How can a binder hold on to a patch of aromatic and aliphatic side chains while also satisfying the many acidic groups around it? That is the problem posed by this site on a YbjN domain-containing protein from Aurantimonas, where strands present the nonpolar surface and loops carry much of the negative charge.

Target sequence: MWCVPLSGGYPVRFIATLLACLCLAGASQAQTLVKPGEVDQIVDIARGFGSGTLEKDETEYVRGRIDGTLYVIFFNDCNSDRSECQSLQFYASWDGVPVDQAAINGWNRDKRFAKAYVDAENDPVLEMDVNLRHGVTRGNLEDTFDWWRLSLREFKSGVLKL

Starting nanobody (VHH): QVQLQESGGGLVQPGSSLRLSCAASGFSLKRYIMAWVRQAPGKGPEWVSSINAPLNVTWYATSVKGRFSISRDNPSKTLYLQMNSLRPEDSAVYYCARKPIWEPGSPYEYRGQGTQVTVSS

Here is the predicted structure of the unmutated complex.
């Protein structure tokens, strides 16, 4: 019955080896934050969902495509030289597509993340503002892009009937 | 057909204000970044200000920031530049221009004759 204590060296060696393996396996890596001004990471994430192009001139913005749907990302809450912008604004619009205001209201009541409205030309718009102040993990921003992808798909099919 | 028609320029004294207008036709402003660009004699074009017409995000050249204000009215297809505290170095022909938001790598397009602004004492 007590042969186990007589083998204490073996169990201790196995336990110590397992504990060393568990300690190494339990180590987590610090994730890199996506901070204001890290536009290359934002473009790289967009390319993981479809296309992503940085339009570079005096008026920097990202143009992307997810599942055939074009969208843009504008940079907001910027310092004076626009080297740091504290937020992203995702934007998509559909010109000449009629929508019911009750359907727009229902979307905003029932759905999360992206807001919808009809602009002054009576065209539907889908927007999502994303705060980057103090940085977010890359995994967090990738998940935010996935919510944008789902929102685009569900808005097109469920509200716009496209 | 796409048209841009600038107006509102004139001869003014330093410290004066002017408001430039750009009447657009043949397209929806909200699909574009709209801009004002100026060109003085013997110089190349100088970008002045831009507006993201659908979302009202604005950009200004350092030389005009705090003095000039860009705006637009999408239903009337009109772009504006309010120019305050005008200086002699602001003298130029002012053009409005457009750049498609949704198309790859397009430069600013100019279609109008421009409007002359002359600031002299």
């Amino acid at each position: 019955m007590w042969c186990v204590p007589l083998s204490g060296g073996y169990p201790v060696r196995f336990i110590a080896t397992l504990l060393a393996c568990l300690c190494l396996a339990g180590a987590s890596q610090a994730q890199t934050l996506v901070k204001p001004g890290e536009v290359d990471q934002i473009v790289d994430i967009a390319r993981g969902f479809g296309s992503g192009t940085l339009e570079k001139d005096e008026t920097e913005y990202v143009r992307g495509r997810i599942d055939g749907t074009l969208y843009v990302i504008f940079f907001n809450d910027c310092n004076s030289d626009r080297s740091e912008c504290q937020s992203l604004q995702f934007y998509a619009s559909w010109d000449g597509v009629p929508v019911d205001q009750a359907a727009i209201n229902g979307w905003n009541r029932d759905k999360r993340f992206a807001k919808a409205y009809v602009d002054a030309e009576n065209d539907p718009v889908l927007e999502m503002d994303v705060n980057l102040r103090h940085g977010v993990t890359r995994g967090n921003l990738e998940d935010t892009f996935d919510w944008w992808r789902l929102s685009l798909r569900e808005f097109k099919s469920g509200v716009l009937k496209l | 057909q796409v048209q841009l028609q600038e107006s509102g320029g004139g001869l003014v004294q330093p410290g004066s204000s002017l408001r430039l207008s750009c009447a657009a036709s043949g397209f929806s402003l909200k699909r574009y970044i709209m801009a004002w660009v100026r060109q003085a004699p013997g110089k190349g074009p100088e970008w002045v200000s831009s507006i993201n017409a659908p979302l009202n995000v604005t950009w200004y050249a350092t030389s005009v920031k705090g003095r000039f204000s860009i705006s637009r009215d999408n239903p009337s297809k009109t772009l504006y530049l309010q120019m305050n505290s005008l200086r002699p170095e602001d003298s130029a022909v002012y053009y409005c221009a457009r750049k498609p938001i949704w198309e790859p790598g397009s430069p600013y397009e100019y279609r109008g004759q421009g409007t002359q602004v002359t600031v002299s004492s």

All structures and binding outcomes here come from predicted complexes, and none is measured. Residues are numbered sequentially along each chain, without an antibody numbering scheme. Mutations are always in the binder, whose three binding loops are CDR1, CDR2 and CDR3. Each variant is built from the running best and compared with it.

What does P104→E do in CDR3?

The calculation favors it, and it becomes the running best. The proline lies against target R63, whereas the glutamate rests on target T53. The backbone of binder I101 gains a hydrogen bond to target R63, while binder K99 loses one to target T59. Removing the rigid ring may let the loop settle differently.

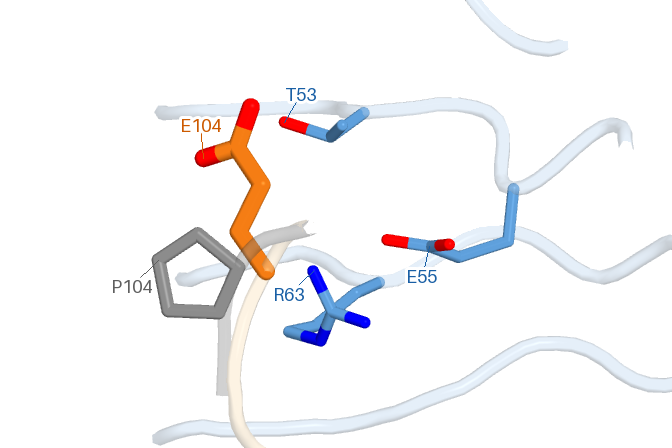
P104→E near target T53, E55 and R63, with the old side chain gray, the new one orange and target residues blue. In every panel, a dashed line is a polar contact in that particular model; the description keeps to bonds found in a majority of the models.

How does P54→V in CDR2 fare alongside K99→Q in CDR3?

The pair is strongly disfavored. In the running best, P54 touches target Y91 and K99 forms a salt bridge with target D57, which neutral glutamine cannot do. No reliable complex is predicted for the variant, so its contacts are unknown, and either mutation could be responsible.

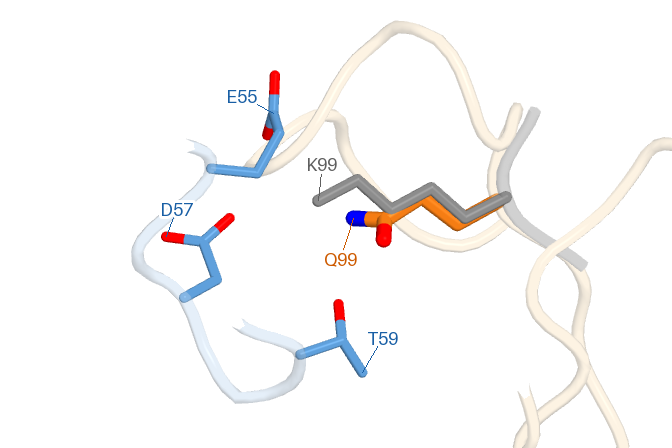
K99→Q, overlaid on the earlier design's pose, near target E55, D57 and T59.

What about P54→I alone?

This is disfavored. Isoleucine still meets target Y91, but binder L55 loses its packing on that ring, and binder I101 and K65 lose theirs on target V72 and S80, respectively. The cost appears to lie in shifts elsewhere in the interface.

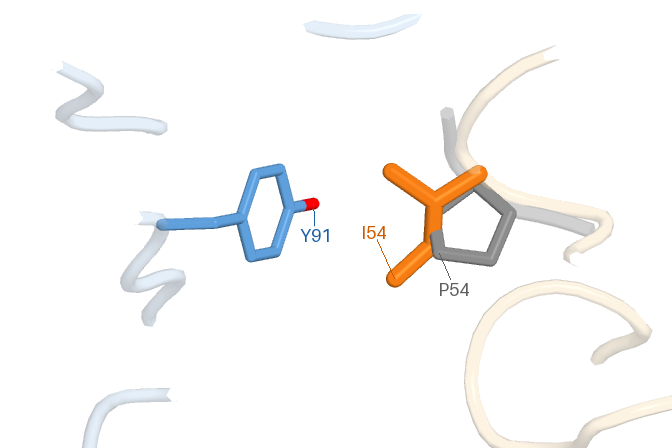
P54→I beside target Y91.

What follows from enlarging two CDR2 residues with V57→L and T58→F?

The calculation disfavors the variant. Leucine packs against target F74, which valine only grazes. However, position 58 gives up its backbone hydrogen bond to target R82, and binder P54 loses its packing on target Y91. These losses may outweigh the added nonpolar contact.

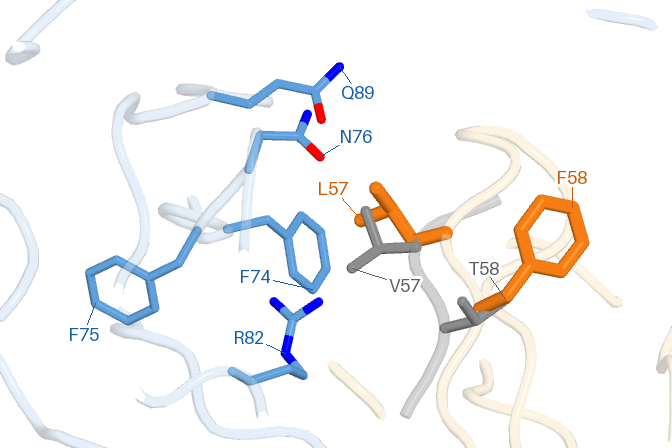
V57→L and T58→F with target F74, N76, R82 and Q89.

How are two aspartates, N52→D in CDR2 and P100→D in CDR3, received?

They are disfavored together. Position 52 stays against target F74 and position 100 still only brushes target Y61, but binder R31 loses its salt bridge to target D95. A carboxylate against a phenyl ring may pay a price for shedding water, although this variant does not separate the two mutations.

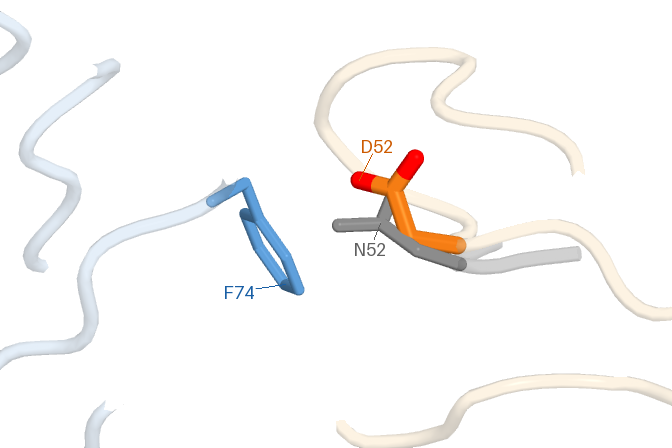
N52→D beside target F74.

What happens with I33→T in CDR1 and L55→I in CDR2?

The calculation disfavors them heavily. I33 sits against target T59 and Y61, which the smaller, more polar threonine hardly reaches. Isoleucine at 55 keeps leucine's contacts with target F74 and Y91 but drops the one with Q89. Thinner packing at either position could explain the result.

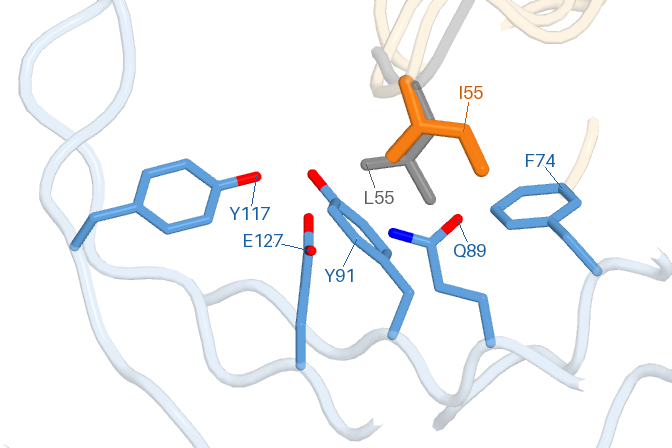
L55→I among target F74, Q89 and Y91.

Where do the CDR2 mutations V57→T and W59→G leave the design?

It is strongly disfavored. W59 spreads across target T59, F74 and R82, whereas glycine makes no lasting contact. Position 57 touches the target only lightly before and after. Loss of the large indole is therefore the likelier cause, and a new hydrogen bond from binder S50 to target T59 does not make up the difference.

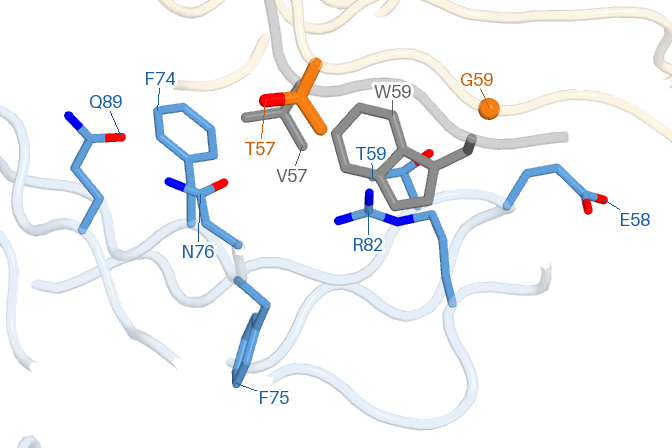
W59→G and V57→T with target T59, F74, N76 and R82.

What is the effect of R31→K in CDR1, V57→N in CDR2, and I101→E and Y108→D in CDR3?

This set is disfavored by a wide margin, and no dependable binding arrangement emerges. Beforehand, R31 pairs with target D95, V57 and Y108 make only glancing contacts, and I101 nestles among target Y61, V72 and F74. Putting a charge into that nonpolar patch is a plausible cause, as is adding acid near an acidic surface, but neither is isolated.

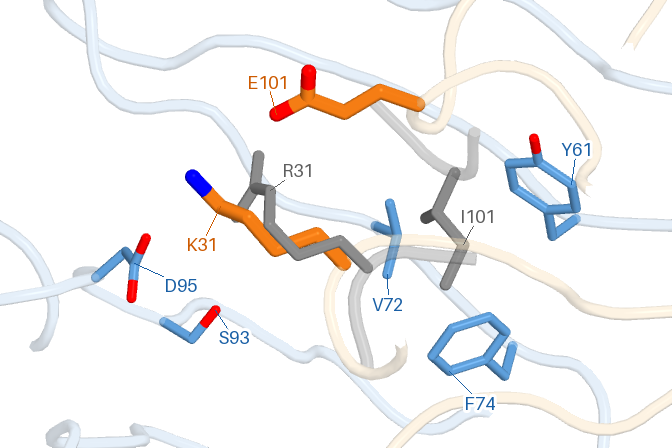
I101→E and R31→K with target Y61, V72, F74 and D95.

How does R31→N in CDR1 work out with N52→P in CDR2?

The calculation favors the pair, and both join the running best. Asparagine at 31 replaces the salt bridge to target D95 with a hydrogen bond. Proline at 52 keeps the contact with target F74, and its nonpolar ring may suit that partner better than an amide does. Nearby, binder P54 gains packing on F74 and binder N56 hydrogen-bonds to target Q89, while binder L55 loses its packing on both. The two mutations share the credit.

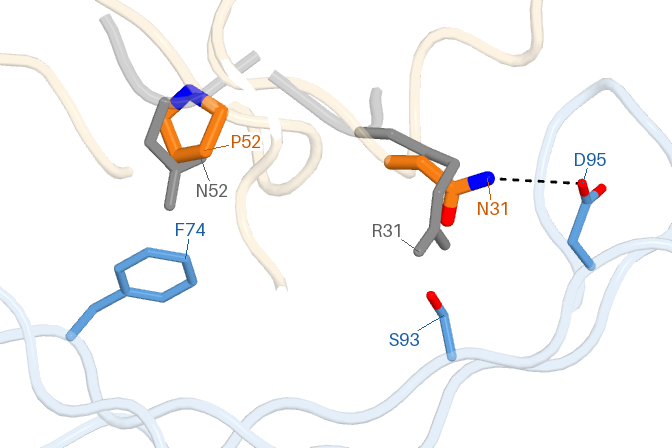
R31→N and N52→P with target F74, S93 and D95.

With proline now at 52, what does P54→I do?

It is again disfavored. Either side chain at 54 contacts target F74 and Y91. Binder L55 recovers its packing, but the hydrogen bond from binder N56 to target Q89 disappears, as does the contact of binder framework residue P75 with target A120. The balance of these indirect changes seems unhelpful.

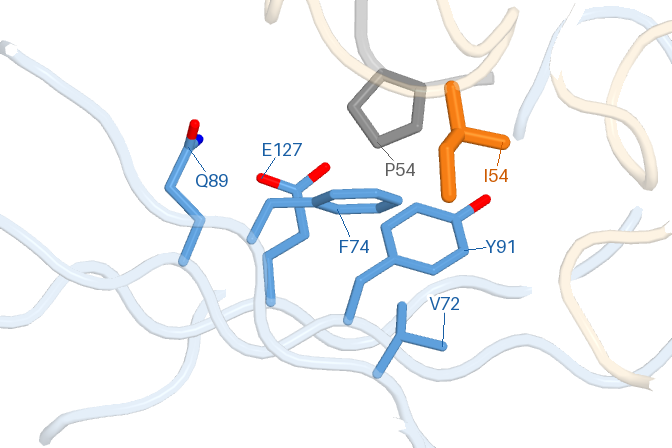
P54→I among target V72, F74, Q89 and Y91.

What comes of combining P100→D with the reversion E104→P in CDR3?

The calculation is essentially indifferent, so the running best stands. Position 100 remains at the fringe of target Y61. The restored proline leans on target R63, which E104 by now scarcely touches. Binder K30 gains contacts with target Y91, S93 and D119 but loses its salt bridge to target D123, so gains and losses may cancel.

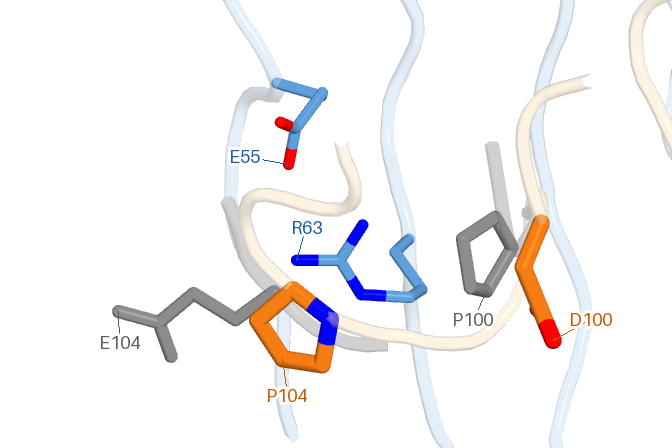
E104→P and P100→D with target E55 and R63.

How does the design respond to I33→M in CDR1, N56→L in CDR2, and P100→V and Y108→G in CDR3?

The variant is strongly disfavored and cannot be placed on the target with confidence. It alters I33, which packs against target Y61, and removes the N56 amide that bonds to target Q89. P100 and Y108 have little contact to lose, though they might help shape the loop. The individual effects are unknown.

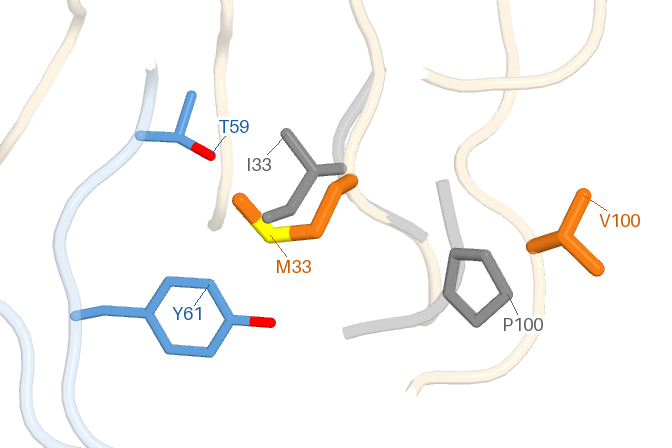
I33→M and P100→V, overlaid on the earlier design's pose, near target T59 and Y61.

What does the single CDR2 mutation P52→L bring?

The calculation disfavors it. Leucine still contacts target F74, but binder P54 and V57 stop packing on that ring, and binder N56 loses its bond to target Q89, even as binder L55 regains both partners. This suggests that proline contributes a loop shape as well as a nonpolar surface.

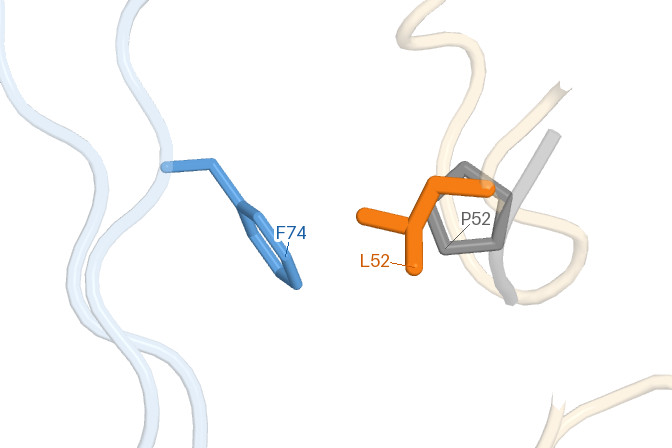
P52→L beside target F74.

What results from L29→F in CDR1, P54→I in CDR2, and P100→D and I101→L in CDR3?

The combination is favored, and all four enter the running best. The backbone of F29 hydrogen-bonds to target E121, which L29 only skims. I54 retains target F74 and Y91, D100 stays marginal to target Y61, and L101 preserves the backbone bond to Y61 and the packing on target Y61, V72 and F74. Binder K30, T58 and K65 gain contacts with target E121, R82 and S80, respectively. Since P54→I is twice disfavored alone, its companions may accommodate or outweigh it; the contacts do not show which.

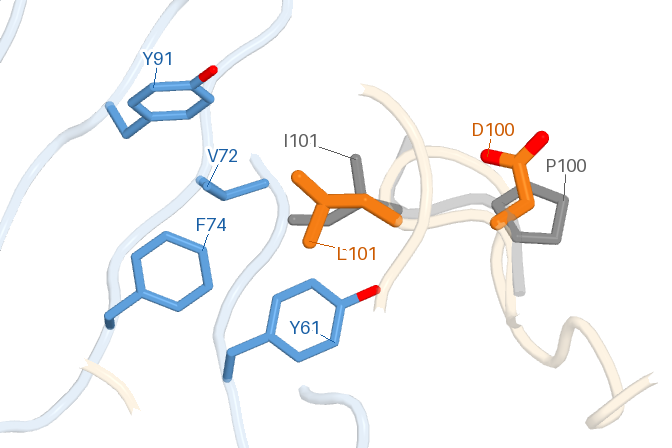
I101→L and P100→D with target Y61, V72, F74 and Y91.

How do I33→N in CDR1 and I54→F in CDR2 compare with the running best?

They are heavily disfavored, and the prediction offers no trustworthy complex. Asparagine puts a polar group where I33 meets target Y61, while phenylalanine may be too bulky where I54 lies against target F74 and Y91. Either could be responsible.

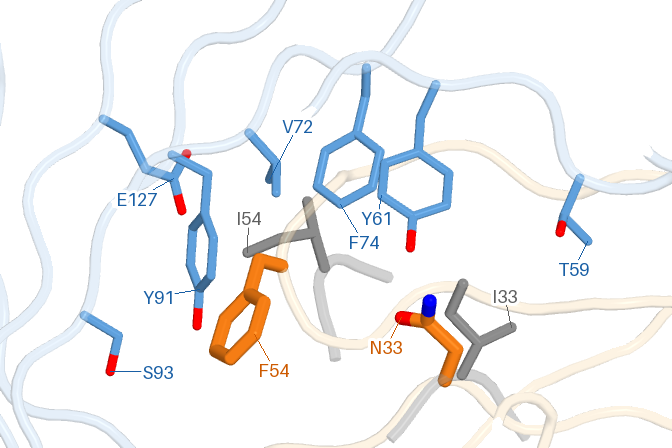
I54→F and I33→N, overlaid on the earlier design's pose, near target T59, Y61, F74 and Y91.

The best design overall carries L29→F, R31→N, N52→P, P54→I, P100→D, I101→L and P104→E. The calculation strongly favors it over the starting nanobody and predicts its interface with confidence.

Final sequence: QVQLQESGGGLVQPGSSLRLSCAASGFSFKNYIMAWVRQAPGKGPEWVSSIPAILNVTWYATSVKGRFSISRDNPSKTLYLQMNSLRPEDSAVYYCARKDLWEEGSPYEYRGQGTQVTVSS

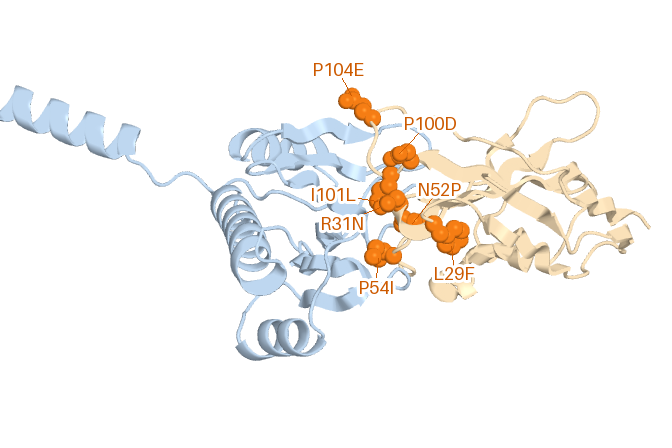
The whole final complex, with the target pale blue, the binder pale orange and side chains that differ from the start as orange spheres.

For this target, the predictions favor nonpolar cover over the strands. Binder position 101 takes leucine or isoleucine against target Y61, V72 and F74, while binder W102 covers target L70, Y71, V72 and Y91. Binder I33 rests on target Y61, and binder P52, I54, V57 and W59 gather around target F74. Proline is preferred to leucine at 52, and isoleucine at 54 is favored only in company with other mutations.

Around that core, the favored design supplies polar partners. Binder K30 forms salt bridges with target D95, D119 and D123, and binder K99 with target E55 and D57. Binder S28, N31 and N56 hydrogen-bond to target E121, D95 and Q89, respectively. Acidic side chains are tolerated at binder positions 100 and 104.

The predictions argue against placing charge at binder positions 52 or 101, stripping away W59, neutralizing K99, putting an aromatic ring at 54 or replacing I33. Each of these warnings comes from variants with several mutations, so each marks a likely risk whose individual cost is unknown.